The starting design is a minibinder of 75 residues, modelled against a largely helical surface of a DUF559 domain-containing protein.

Target sequence: MSQLEMLLLHHIRALKLEVPVSEYRFHETRRWRFDFAYPDLQLAIEVEGGTWSNGRHNRAKGYEADCEKYNTAALRGWTVLRFTGDMIKKGLAIQMIEEALRD

Starting binder: DEQEELFRLLLAMLRADGEPSGDMQAPISAPESDARRVARLLAREGYDAEPRTRRSPRTGEVQAYLLDIRLAARR

Every structure and outcome here is computed, and none rests on a binding measurement.

On the binder's first helix, Leu6 lies against target His10, Leu9 against target Gln3, Met6 and Leu7, and Met13 against target Gln3, Leu4 and Leu7. On its first strand, Met24 rests on target Lys89, while the Gln25 backbone hydrogen-bonds to target His11 and the Lys89 backbone. Binder Pro27 makes a backbone hydrogen bond to target His10 and touches His11 and Ala14, and binder Ser29 bonds to that alanine's backbone.

Binder Arg54 and Gln63, on the second and third strands, both meet target Leu15. The glutamine hydrogen-bonds to its backbone, and the arginine forms a salt bridge with target Glu98. Each variant is built from and compared with the working design, meaning the best design so far.

## Variant 1: A12R

With A12R, in the binder's first helix, predicted binding is about the same. Alanine only grazes target Gln3, and the much longer, charged arginine does no more. The position probably lies at the rim of the interface, where extra atoms can extend into solvent. The change is not kept.

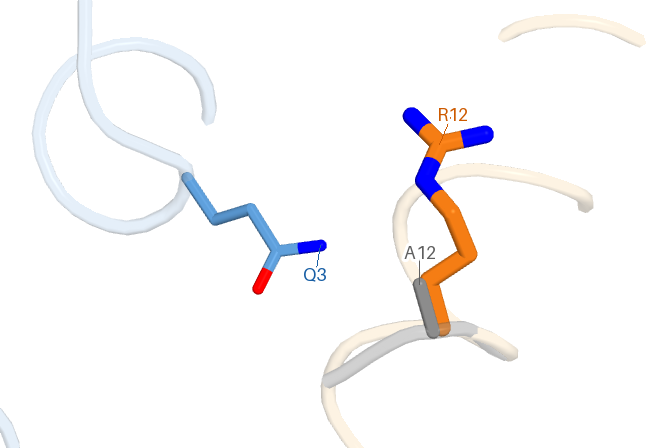
A12R beside target Gln3, with the old side chain in gray, the new one in orange and the target in blue. The close-ups each come from a single predicted structure, whose polar contacts are dashed; only those that persist from model to model count as bonds in the text.

## Variant 2: A26Y

The first-strand change A26Y is strongly disfavored by the calculation. Binder Ala26 lightly touches target His11, whereas the tyrosine variant cannot be placed reliably on the target. A plausible inference is that there is too little room for an aromatic ring. Alanine stays.

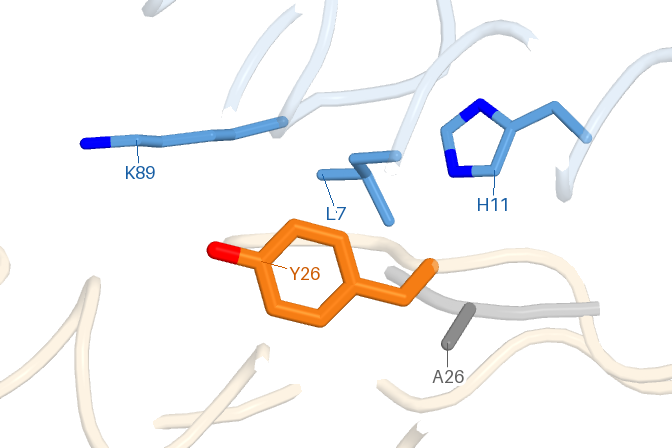
A26Y with target Leu7, His11 and Lys89.

## Variant 3: P27I

Predicted affinity increases with P27I, also in the first strand. Isoleucine retains proline's backbone hydrogen bond to target His10 and its packing against His11 and Ala14, and reaches further to target Leu15 and Ile94. Binder Ser29 now also rests against target Ala14.

The branched hydrocarbon side chain probably covers this hydrophobic patch better than proline's compact ring, and isoleucine generally suits strands well. This variant becomes the working design.

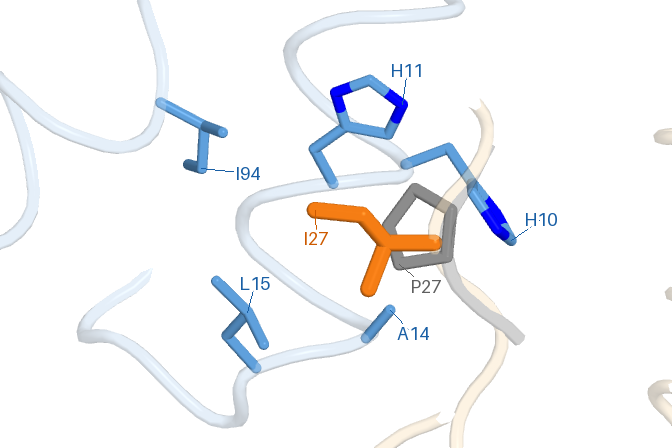
P27I among target His10, His11, Ala14, Leu15 and Ile94.

## Variant 4: R54E

R54E reverses a charge on the second strand, and predicted binding is weaker. Arginine lies against target Leu15 and pairs with target Glu98, but glutamate holds no lasting contact. Besides giving up those interactions, it may be repelled by the like charge of Glu98. The working design keeps Arg54.

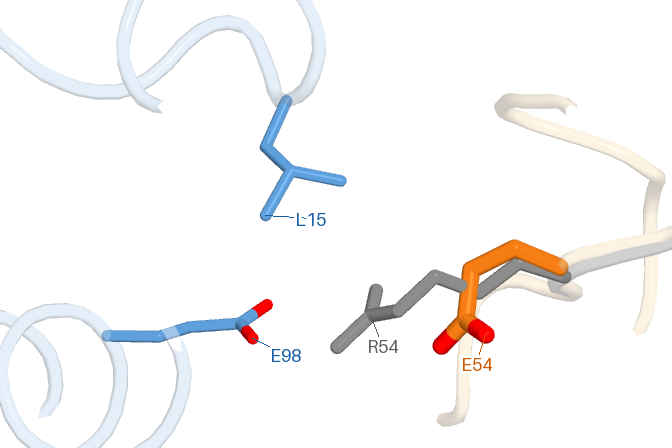
R54E with target Leu15 and Glu98.

## Variant 5: L9N, D23S, Q25H, I28V

Combining L9N in the first helix with D23S, Q25H and I28V in the first strand makes predicted affinity fall sharply. Binder Asn9 gains a hydrogen bond to the backbone of target Gln3 but loses leucine's contact with target Leu7. Binder His25 keeps the backbone pairing with target Lys89, loses the bond to target His11, and both touches and hydrogen-bonds to target Lys90.

Binder Ser23 gives up faint contacts with those lysines, while Val28 only brushes the target. A polar side chain in the helix's hydrophobic face may be costly, but the effects cannot be separated. None of the changes is kept.

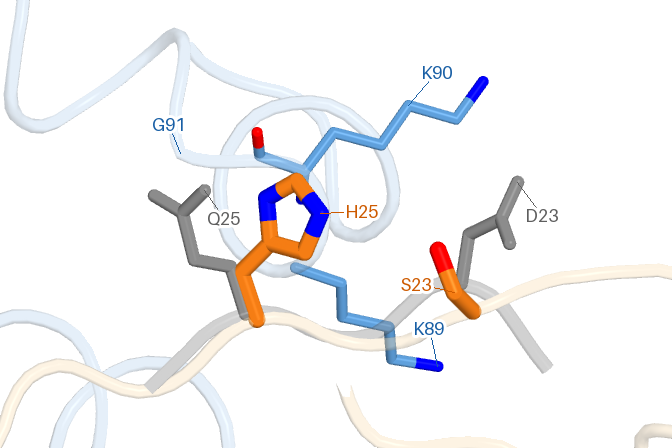
Q25H and D23S with target Lys89, Lys90 and Gly91.

## Variant 6: M24H

Predicted binding is much weaker with the first-strand change M24H. Both side chains rest on target Lys89, so the contacts alone do not explain the result. Flexible, nonpolar methionine may fit lysine's hydrocarbon stem better than a rigid, polar ring does. The binder retains Met24.

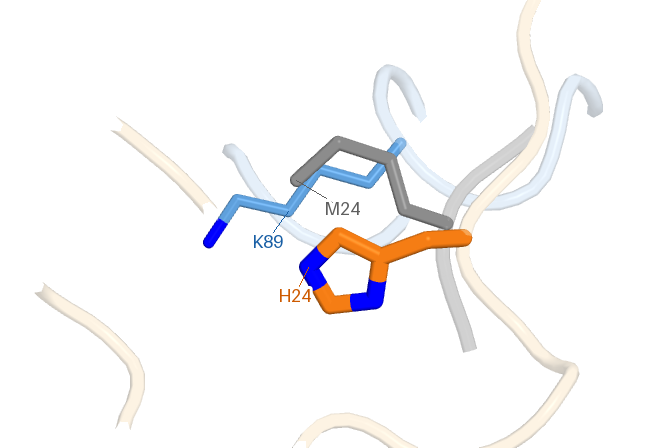
M24H beside target Lys89.

## Variant 7: L6V, Q25P, I27F, S29L

The helix change L6V, together with Q25P, I27F and S29L in the first strand, is heavily disfavored by the calculation. Binder Val6 still meets target His10, and binder Leu29 touches that histidine instead of target Ala14. Binder Pro25 lies against target Lys89 without glutamine's backbone hydrogen bonds. Binder Phe27 contacts target Leu7 and His11, losing the bond to His10 and the packing with Ala14, Leu15 and Ile94.

Proline has no backbone NH to donate and phenylalanine is bulky, so either could disturb the strand, though neither is tested alone. The working design is unchanged.

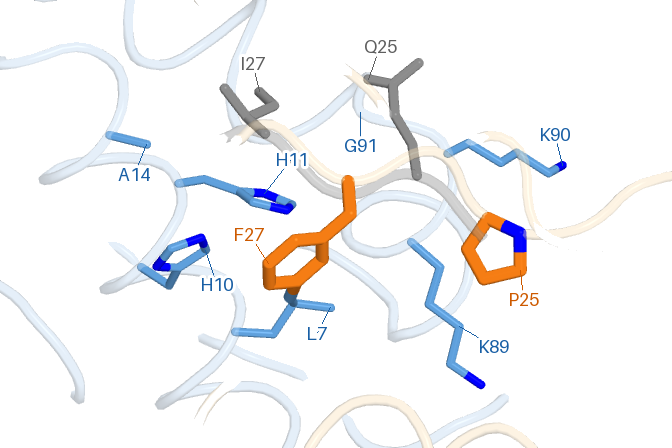
I27F and Q25P with target Leu7, His10, His11, Ala14, Lys89, Lys90 and Gly91.

## Variant 8: R54H

R54H, on the second strand, leaves predicted affinity essentially level. Histidine loses the salt bridge to target Glu98 and only skims target Leu15. The bridge therefore seems dispensable, which suggests that R54E suffers more from introducing a negative charge than from removing arginine. With no gain, the binder keeps Arg54.

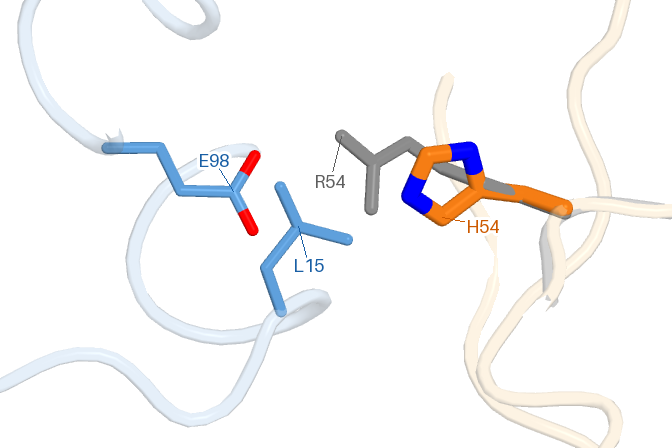
R54H with target Leu15 and Glu98.

## Variant 9: L9M, L10I, D23F, Q25V

When the helix changes L9M and L10I accompany the strand changes D23F and Q25V, predicted affinity decreases greatly. Binder Met9 holds target Met6 and Leu7 but loses Gln3, and binder Ile10 gives up a slight touch on target Leu7. Binder Phe23 and Val25 both settle against target Lys90, and the valine preserves glutamine's backbone hydrogen bonds.

Poorer helix packing may outweigh the added contact with Lys90, although no single change can be blamed. The set is dropped.

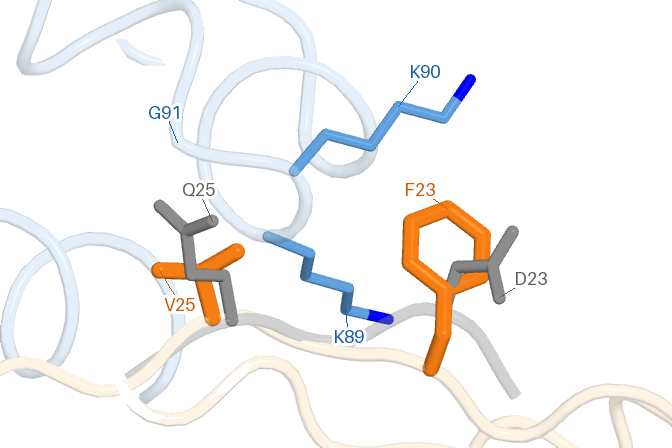
Q25V and D23F with target Lys89, Lys90 and Gly91.

## Variant 10: A26E

A26E puts an acid in the first strand, and predicted binding is far weaker. Where alanine merely grazes target His11, glutamate hydrogen-bonds to target His10 and His11. Elsewhere, however, binder Leu9 loses target Leu7, and binder Met13 loses a contact it makes with target Lys89 in the working design.

Accommodating the larger, charged group appears to shift the helix. New hydrogen bonds need not repay lost packing or the cost of drawing a charge out of water. Alanine remains.

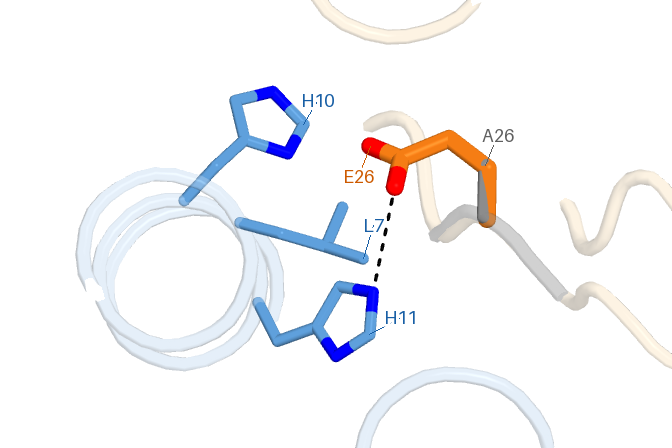
A26E with target Leu7, His10 and His11.

## Variant 11: L6E, D23Q, M24I, A26L

With L6E in the first helix and D23Q, M24I and A26L in the first strand, predicted affinity falls. Binder Glu6 still lies on target His10, and binder Ile24 on target Lys89. Binder Gln23 remains in faint contact with target Lys89 and Lys90, while binder Leu26 brushes target Leu7 as well as His11.

The visible loss is the packing of binder Ser29 against target Ala14. Such small differences do not identify a cause, and the changes are discarded.

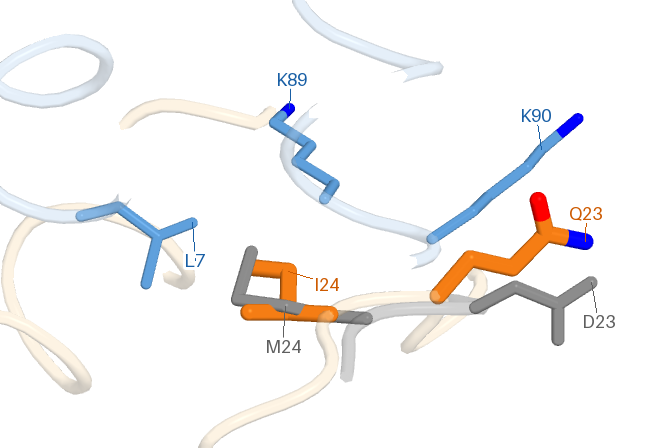
M24I and D23Q with target Leu7, Lys89 and Lys90.

## Variant 12: L10Y, M24W, R54N, A64L

L10Y, M24W, R54N and A64L, spread over the first helix and three strands, are strongly disfavored by the calculation. No dependable bound arrangement emerges, so the new contacts are unknown.

In the working design, binder Leu10 skims target Leu7, binder Met24 rests on target Lys89, and binder Ala64 grazes target Ala14 and Leu15. Enlarging all three may crowd the interface, while asparagine at binder position 54 cannot form arginine's salt bridge. Nothing is carried forward.

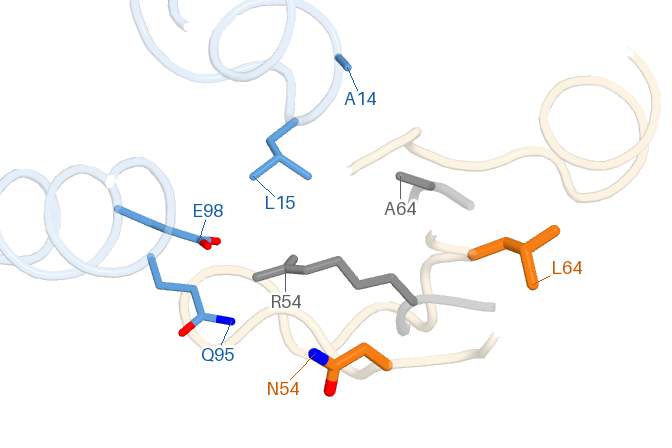
R54N and A64L with target Ala14, Leu15, Gln95 and Glu98.

## Variant 13: M13L

Predicted binding is stronger with M13L in the first helix. Leucine meets the same target residues as methionine: Gln3, Leu4, Leu7 and Lys89. Along the strand, the backbone hydrogen bond to target His11 passes from binder Gln25 to Ile27, which loses its packing against target Ala14.

Leucine may fit the site more snugly, and it has less flexibility to surrender on binding. M13L joins P27I in the working design.

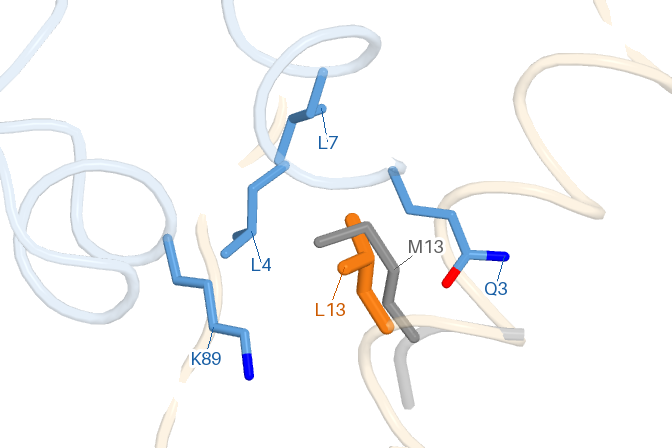
M13L among target Gln3, Leu4, Leu7 and Lys89.

## Variant 14: D23E, P31E, Y65F, A73P

D23E in the first strand, Y65F in the third, and the loop changes P31E and A73P together make predicted affinity rise. None of the new residues holds a lasting target contact, and of the old ones only binder Asp23 brushes target Lys90.

Elsewhere, the backbone of binder Ile28 gains a hydrogen bond to target His10, binder Gln63 gains one to target Glu98, and binder Ser29 ceases to pack against target Ala14. The benefit is probably indirect, through the binder's shape or seating, and cannot be assigned to one change. All four enter the working design.

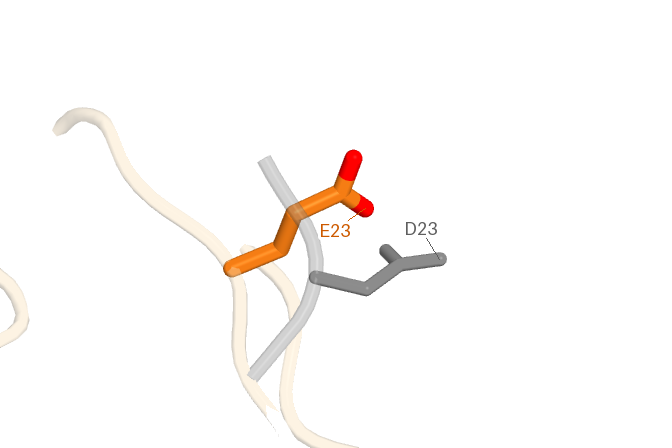
D23E, with no target residue near enough to be drawn.

## Variant 15: L13Y

Predicted affinity decreases steeply with L13Y in the first helix. In the working design, Leu13 nestles against target Gln3, Leu4, Leu7 and Lys89, and its backbone hydrogen-bonds to that lysine. Tyrosine retains only the packing with Leu4 and Lys89. Its long, rigid ring probably fits poorly in a site that accepts leucine or methionine. Leucine is kept.

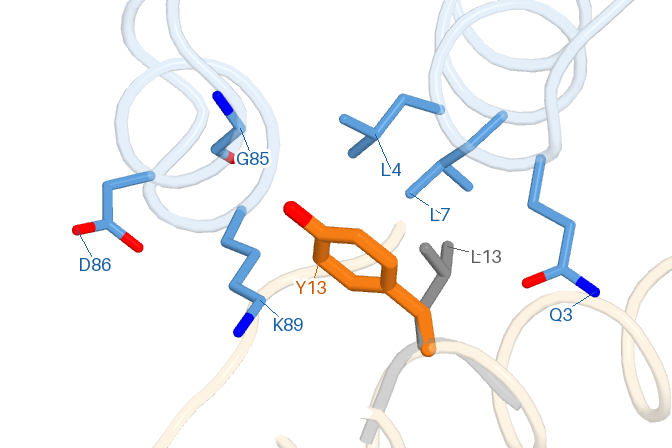
L13Y with target Gln3, Leu4, Leu7, Gly85, Asp86 and Lys89.

## Variant 16: L13K

L13K places a positive charge at the same helix position, and predicted binding is much weaker. Leucine's well-defined contacts give way to a complex that cannot be modelled with confidence. Burying a charge against target Leu4 and Leu7, close to the positive target Lys89, is a likely source of the penalty. The binder keeps Leu13.

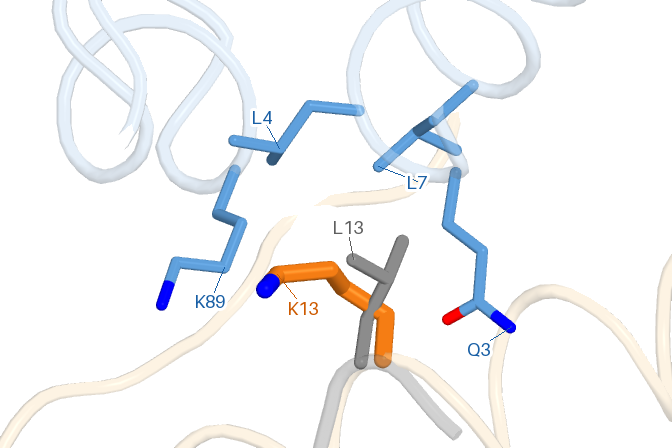
L13K with target Gln3, Leu4, Leu7 and Lys89.

## The resulting design

The best design overall is variant 14, which carries M13L, D23E, P27I, P31E, Y65F and A73P. Its predicted binding is far stronger than that of the starting design, and its interface is modelled with confidence.

Final binder: DEQEELFRLLLALLRADGEPSGEMQAIISAEESDARRVARLLAREGYDAEPRTRRSPRTGEVQAFLLDIRLAPRR

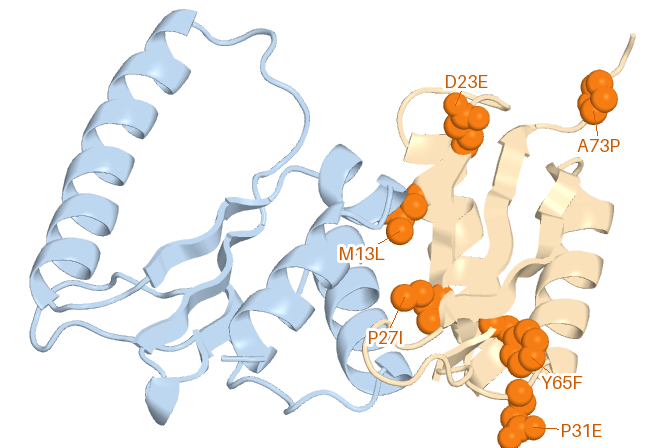
The whole final complex, with the target in pale blue, the binder in pale orange and the side chains that differ from the start as orange spheres.

The predictions favor a hydrophobic helix face, with binder Leu6, Leu9 and Leu13 covering the target helix from Gln3 to His10. The evidence is clearest at binder position 13, where leucine is preferred to methionine, and tyrosine and lysine are strongly disfavored. The other two leucines are changed only in combinations, so their individual importance is less certain.

On the binder's first strand, the calculation favors methionine over histidine at position 24, against target Lys89, and a small alanine over tyrosine or glutamate at 26. At 27 it prefers branched, nonpolar isoleucine to proline, beside target His11 and Leu15. The backbone of binder residues 25, 27 and 28 supplies the hydrogen bonds to target Lys89, His11 and His10, so changes likely to distort this strand are best avoided.

At the edge of the site, binder Arg54 and Gln63 meet target Leu15 and Glu98. The predictions accept arginine or histidine at position 54 but disfavor glutamate. Overall, they favor well-fitted aliphatic side chains around a hydrogen-bonded strand, with bulky rings and charges kept away from binder positions 13 and 26.